Designing a minibinder for a chagasin domain protein

Our target is the proteinase inhibitor I42 chagasin domain-containing protein from Eubacteriales.

Target sequence: MINYVFVNDLIEIQLEEPPNNRKWELDLPRGFQTIKGSYNPNGYTLIRKWVIQPLVPGEFTIYCYYRQLCCGNPIVETRAYRIIVQ

Starting binder: GNYSETLLASHEGFSIYEIEKNGKKYLEAIMELPGAGIYAIDKNFFKDQSKEFLEVFKDKFSEEQKEEIVKAFEKAAKEFYKENGLKYEENQ

This is the structural model for those sequences.
């Protein structure tokens, strides 16, 4: 999946995060900023959310890592989002 | 006070509710983007969504309700930007 945006657009990332001792981590590339991050926003249970903003044009992949919170914090799932910033 | 909410229609992560509070009725737009994923929210997102919403439901709403729905989407846009520490600029 390729996502097309313009510089300064807002991008919302939502990920399911049940209370199972695991947490999503956002690996944001240079050229982006995080506007806000939250968990259970606006009454949504089990959703990890970030609003980010690209500051420069280019092609990027945003990685999100799902980590176990114990036992050395291994990654148990990875999501990757391909973004073209115009 | 007297308060009720009635869902009137939903489309693509937006729902229009009729709110009655203390004898006054008005419409409210709620954004609930569906599921896990990544969503581009450009400066025209809320305006474009209101236009699509009204096209999908063109035969369901009165002209007065359609005007109110446009305003409800604009209010939802302002609230979204405010929640993120930003101000919403209305486009021409």
């Amino acid at each position: 999946m390729i996502n097309y945006v313009f510089v300064n657009d807002l991008i919302e990332i939502q990920l399911e995060e049940p209370p199972n001792n695991r947490k999503w981590e956002l690996d944001l590339p240079r050229g982006f900023q995080t506007i806000k991050g939250s968990y259970n926003p606006n009454g949504y249970t089990l959703i990890r959310k970030w609003v980010i903003q690209p500051l420069v044009p280019g092609e990027f992949t945003i990685y999100c890592y799902y980590r176990q919170l114990c036992c050395g914090n291994p990654i148990v799932e990875t999501r990757a989002y391909r973004i073209i910033v115009q | 006070g007297n308060y009720s909410e009635t869902l009137l229609a939903s489309h693509e992560g937006f729902s229009i509710y009729e709110i009655e509070k203390n004898g006054k009725k008005y419409l409210e737009a709620i954004m609930e983007l569906p599921g896990a994923g990544i969503y581009a929210i450009d400066k025209n997102f809320f305006k474009d969504q209101s236009k699509e919403f009204l096209e999908v439901f063109k035969d369901k709403f009165s002209e007065e309700q359609k005007e109110e729905i446009v305003k409800a989407f604009e209010k939802a846009a302002k609230e979204f930007y405010k929640e993120n520490g930003l101000k919403y600029e209305e486009n021409q």

Every structure and binding outcome here is a computed prediction, not a measurement.

Step 1. We begin with A36→L + I41→L in the binder. A36, in a loop, only grazes target Q14, L15, E16 and R79, while I41, on strand 4, pairs its backbone with target L10 and rests against that side chain. If these edits are made, the binder is predicted to bind far worse. The model cannot place it reliably, and we cannot tell which leucine is responsible. The starting design remains the incumbent, our best so far.

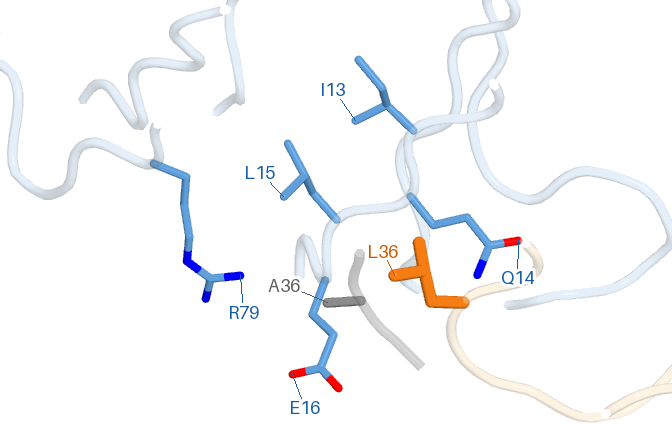
A36→L, laid onto the earlier design's pose near target Q14, L15, E16 and R79, with the old side chain gray, the new one orange and target residues blue. Here and below, any dashes link polar atoms that lie close in one sampled model; a bond that most other predictions lack is treated as absent in the text.

Step 2. Next is Y81→M, on the binder's helix 2, where the tyrosine leans on target L10. If we introduce it, we expect looser binding. No dependable pose emerges, so perhaps a flexible methionine supports this patch less well than a ring. The incumbent stays.

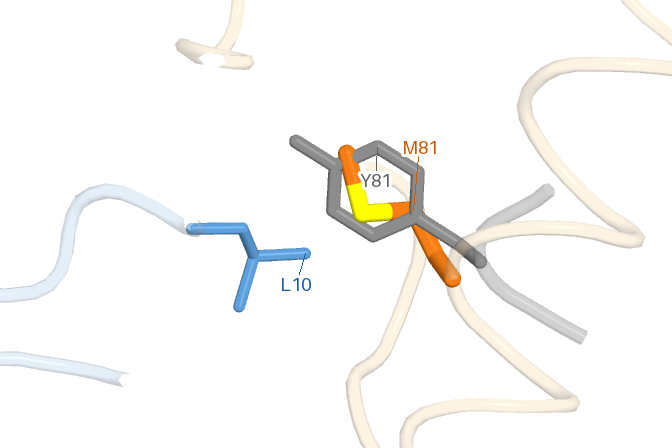
Y81→M beside target L10.

Step 3. Now take Y26→F + L33→R. Binder Y26, on strand 3, has no lasting target contact, and L33, in a loop, makes a backbone hydrogen bond to target Q14. Predicted binding verdict: improved. F26 likewise stays clear of the target, while R33 keeps the bond and adds a salt bridge to target E12. Binder A36 also settles against target L15. The charge pair is a plausible reason, though the edits are not separated. Both enter the incumbent.

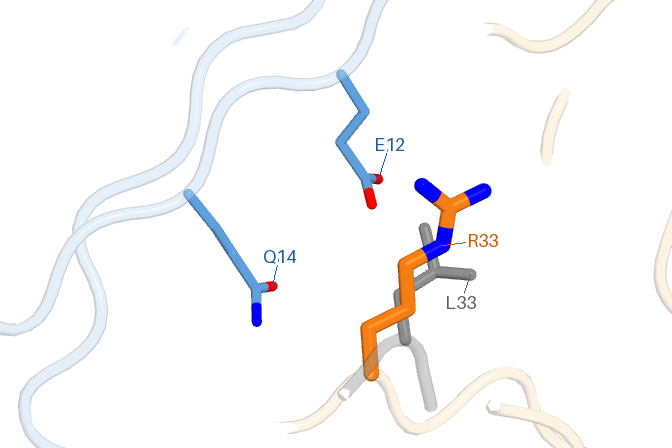
L33→R with target E12 and Q14.

Step 4. Consider E83→I + L86→I. Binder E83, on helix 2, has a backbone hydrogen bond to target K36, and L86, in the following loop, touches target L10. With these edits, the binder should bind worse, by prediction. I83 lies against K36 without the bond, and I86 reaches target I35 as well as L10. Removing an acid beside a lysine may cost more than the added packing returns. We keep neither.

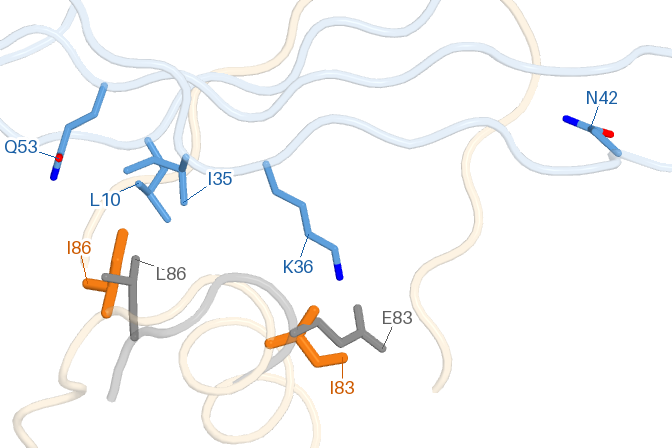
L86→I + E83→I near target L10, I35 and K36.

Step 5. We try I38→L + L86→V. Binder I38, on strand 4, nestles among target I11, I13, Y81 and I83, and L86 meets target L10. What the model shows is looser binding. L38 retains its neighbours and adds target N3, and V86 still touches L10, so the contacts do not explain the loss. The incumbent holds.

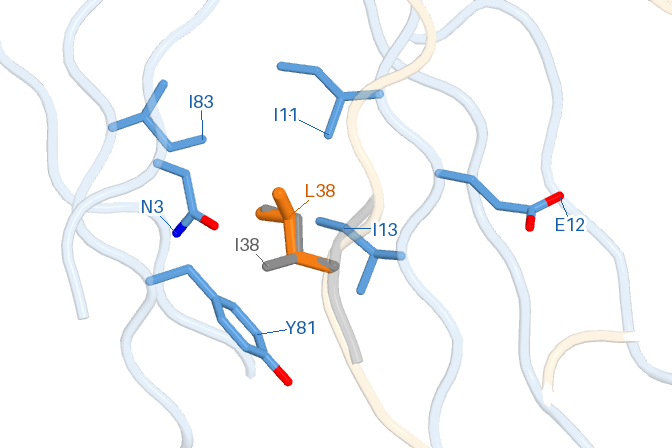
I38→L among target N3, I11, I13, Y81 and I83.

Step 6. Here we have R33→H + I41→T. Binder R33 bonds to target E12 and Q14, and I41 pairs with target L10. Computed binding verdict: much worsened. The pose becomes uncertain. Histidine is shorter than arginine and mostly neutral, and threonine offers L10 less hydrophobic surface, so either could contribute. Both are dropped.

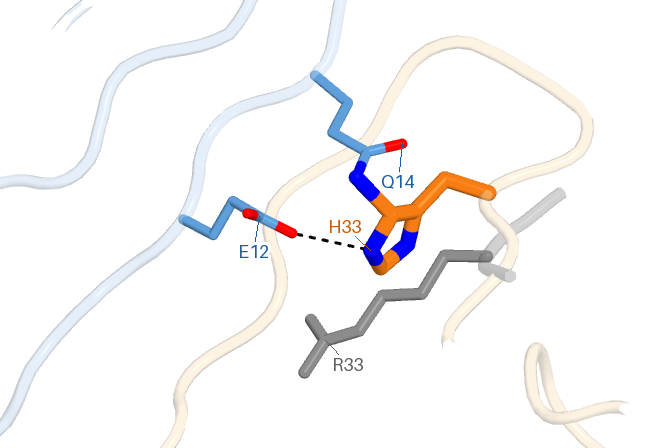
R33→H beside target E12 and Q14.

Step 7. Next comes R33→Y + I38→L, changing the binder's partner for target E12 and its anchor among target I11, I13, Y81 and I83. If these edits are made, predicted binding is far worse. There is no trustworthy pose to inspect. Tyrosine cannot form the salt bridge, and L38 has now appeared in two losing pairs, but neither edit is isolated. The incumbent is unchanged.

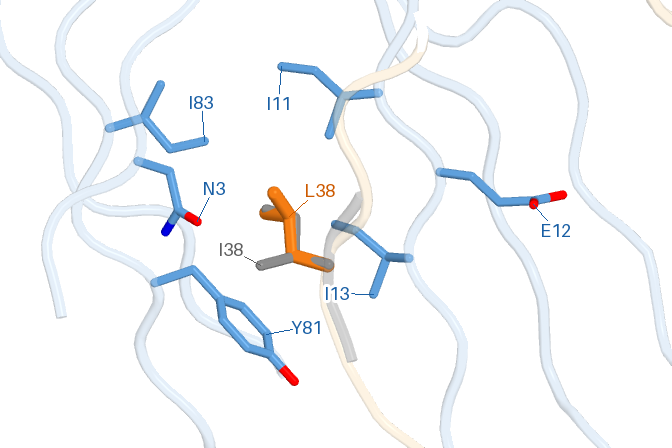
I38→L near target I11, I13, Y81 and I83.

Step 8. Take I41→Y alone, where the binder's isoleucine meets target L10 through both backbone and side chain. If we introduce it, we expect roughly steady binding. Y41 preserves the backbone pairing but turns to target E12, touching it and forming a hydrogen bond. Binder I38 gains target N3, while binder A36 and Y39 lose their packing with target L15 and Q14, respectively. Gains and losses seem to cancel, and the incumbent keeps I41.

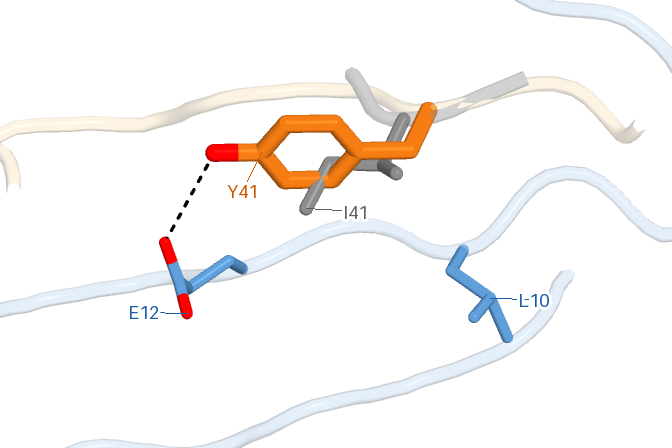
I41→Y with target L10 and E12.

Step 9. We turn to N84→L on the binder's helix 2, where the asparagine touches target V51. Predicted binding verdict: improved. L84 spreads across target I35, K36 and V51. A nonpolar side chain probably suits these two hydrophobic residues and the lysine's carbon stem better than an amide does. L84 joins the incumbent.

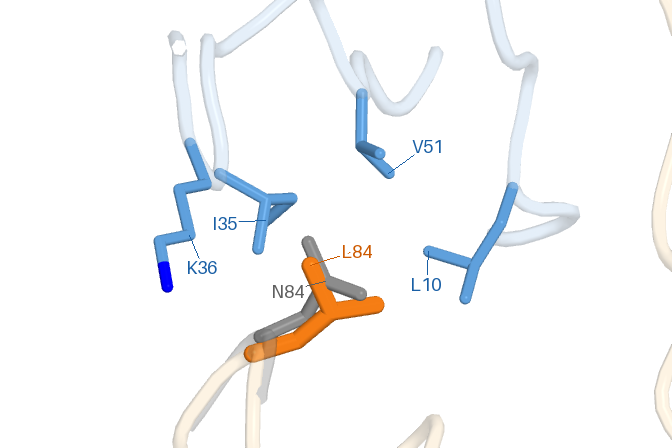
N84→L near target I35, K36 and V51.

Step 10. Now R33→E + I38→T. Binder R33 forms the salt bridge with target E12, and I38 sits in the hydrophobic patch around target I11 and I13. With these edits, the binder is expected to bind far worse. The model finds no convincing placement. An acid facing E12 and a smaller, polar residue in that patch are both plausible causes. Neither is kept.

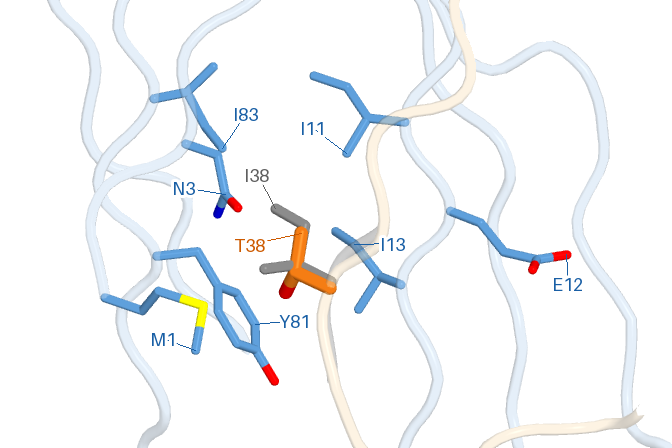
I38→T near target I11, I13, Y81 and I83.

Step 11. The edits are G37→K + I41→L, both on the binder's strand 4, whose backbone pairs here with target Q14 and L10, respectively. What we see in the prediction is much looser binding. Again the pose is unresolved. Lysine may crowd a spot where glycine fits, although L41 was also present in step 1 and could share the blame. The incumbent stands.

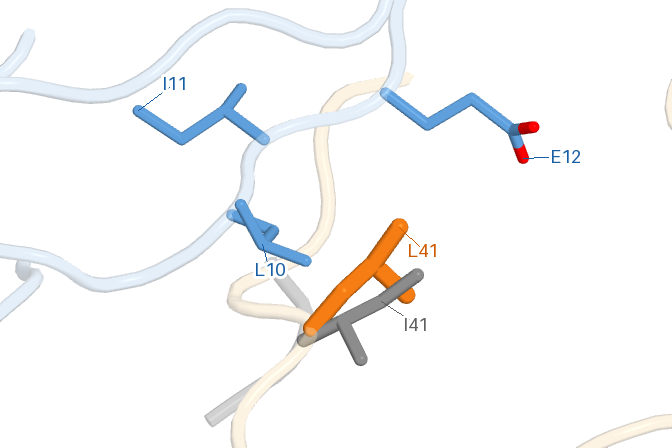
I41→L beside target L10, I11 and E12.

Step 12. We try E83→N + L84→H. Binder E83 has its backbone bond to target K36, and L84 covers target I35, K36 and V51. Modelled binding verdict: much worsened. The new residues keep those same contacts, so the explanation may lie in chemistry: the charge near K36 is gone, and a polar ring faces a largely nonpolar surface. We discard both.

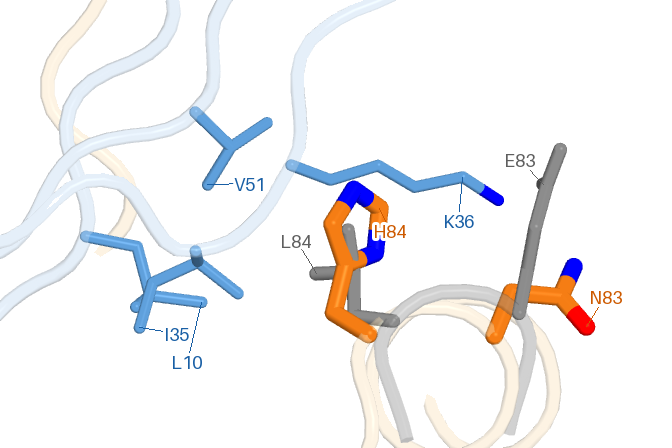
L84→H + E83→N near target I35, K36 and V51.

Step 13. Now L84→Q by itself, replacing the binder's leucine over target I35, K36 and V51. If this edit is made, the binder is predicted to bind worse. Q84 holds on to V51 only, and binder L86 loses touch with target I35. This supports the idea that the site prefers a hydrophobic side chain. L84 stays.

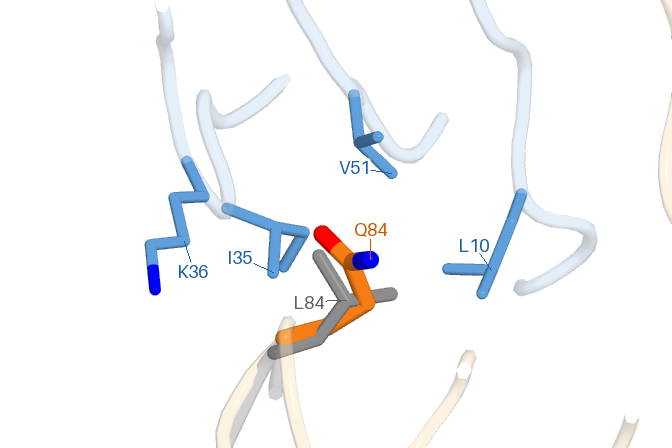
L84→Q near target I35, K36 and V51.

Step 14. Consider A36→D, at the binder loop residue that just brushes target Q14, L15, E16 and R79. If we introduce it, we expect tighter binding. D36 forms a salt bridge with R79, hydrogen-bonds to the backbone of E16 and rests against L15. These gains apparently outweigh sitting near the negative charge of E16. D36 goes into the incumbent.

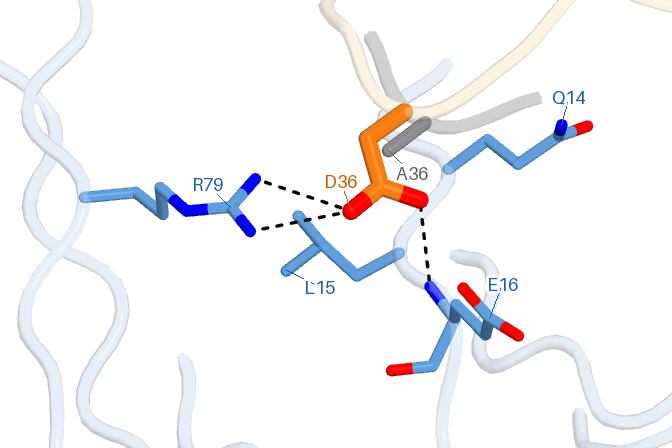
A36→D with target L15, E16 and R79.

Step 15. Next is R33→A, where the binder's arginine bridges to target E12 and lies along target Q14. Predicted binding verdict: much worsened. A33 makes only glancing contact with Q14, and the salt bridge is gone. In this incumbent, the arginine appears to be an important support, and we retain it.

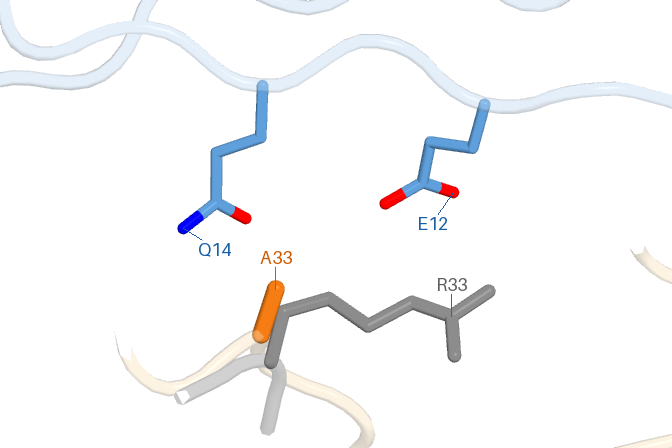
R33→A beside target E12 and Q14.

Step 16. We take R33→A + L84→I. Binder R33 engages target E12 and Q14, and L84 covers target I35, K36 and V51. If these edits are made, the model has the binder binding better. A33 makes a backbone hydrogen bond to Q14, and I84 now meets target L10 and I35.

The interface shifts elsewhere too. Binder G13 gains a backbone bond to target Q14, binder Y17 reaches target Y44, and binder M31 meets target E12. Meanwhile binder G35 loses its bond to target Q14, binder I38 leaves target I83, and binder Y81 leaves target L10. Since R33→A alone fares badly, I84 makes the difference in this pairing, perhaps by favouring a seating that no longer needs arginine. We have not seen L84→I alone. Both edits enter the incumbent.

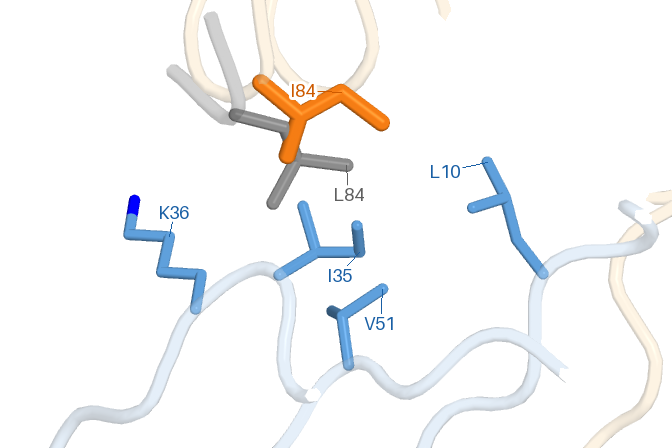
L84→I near target L10, I35, K36 and V51.

Step 17. Now F80→V, on the binder's helix 2, where the ring spans target L10 and V51. What the prediction gives us is far looser binding. The binder has no reliable placement, probably because valine is too small to fill the space between those residues. F80 remains.

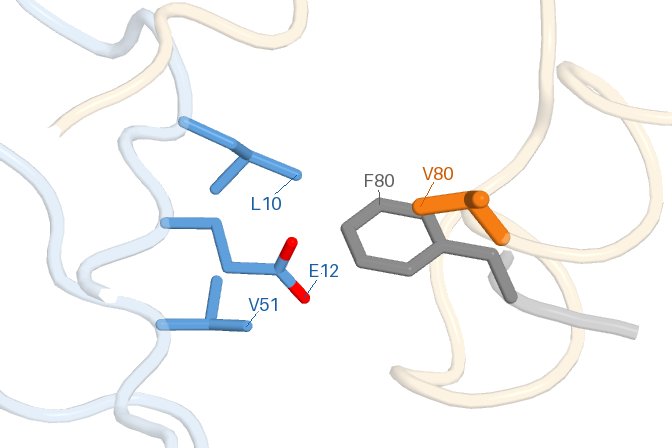
F80→V near target L10 and V51.

Step 18. We try M31→I, on the binder's strand 3. The methionine lies against target E12, with backbone hydrogen bonds to target Q14 and K49. Computed binding verdict: much worsened. I31 makes no persistent target contact. Binder G13, Y17 and E32 lose their contacts with target Q14, Y44 and T45, respectively, while those given up by binder G35, I38 and Y81 in step 16 return. The branched isoleucine seems to undo that seating, so we keep M31.

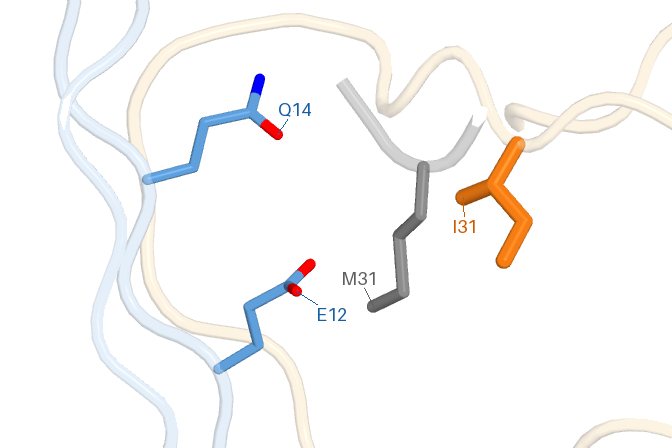
M31→I beside target E12 and Q14.

The best design overall is the incumbent from step 16, which differs from the start by Y26→F + L33→A + A36→D + N84→I. Its modelled interface is confident, and it is predicted to bind far better than the starting binder.

Final binder: GNYSETLLASHEGFSIYEIEKNGKKFLEAIMEAPGDGIYAIDKNFFKDQSKEFLEVFKDKFSEEQKEEIVKAFEKAAKEFYKEIGLKYEENQ

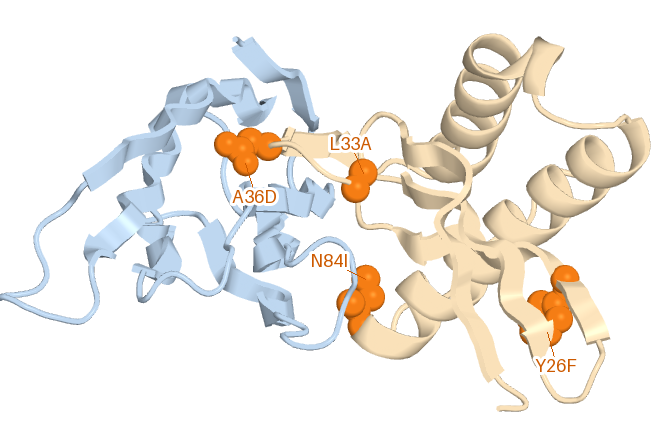
The whole final complex, with the target pale blue, the binder pale orange and side chains that differ from the start as orange spheres.

So what does this target want? The predictions favour a binder strand whose backbone pairs, through G37, Y39 and I41, with target Q14, E12 and L10. They favour keeping isoleucine at binder position 38, against target I11, I13 and Y81, while position 41 also tolerates tyrosine. Over target L10, I35 and V51, they favour hydrophobic cover from the binder: a large ring at 80, leucine or isoleucine at 84, and the original Y81 and L86.

Around this core, the preferred binder has acids at 36 and 83, facing target R79 and K36, and methionine at 31, with neighbouring E32 bridging to target K49. Binder position 33 depends on context, favouring arginine alongside L84 but accepting alanine alongside I84. The predictions argue against shrinking binder F80, replacing Y81 with methionine, putting isoleucine at 31 or placing a polar residue at 84. Binder edits at 37, 38, 83 and 86 lose only in pairs, so the case against each is less certain.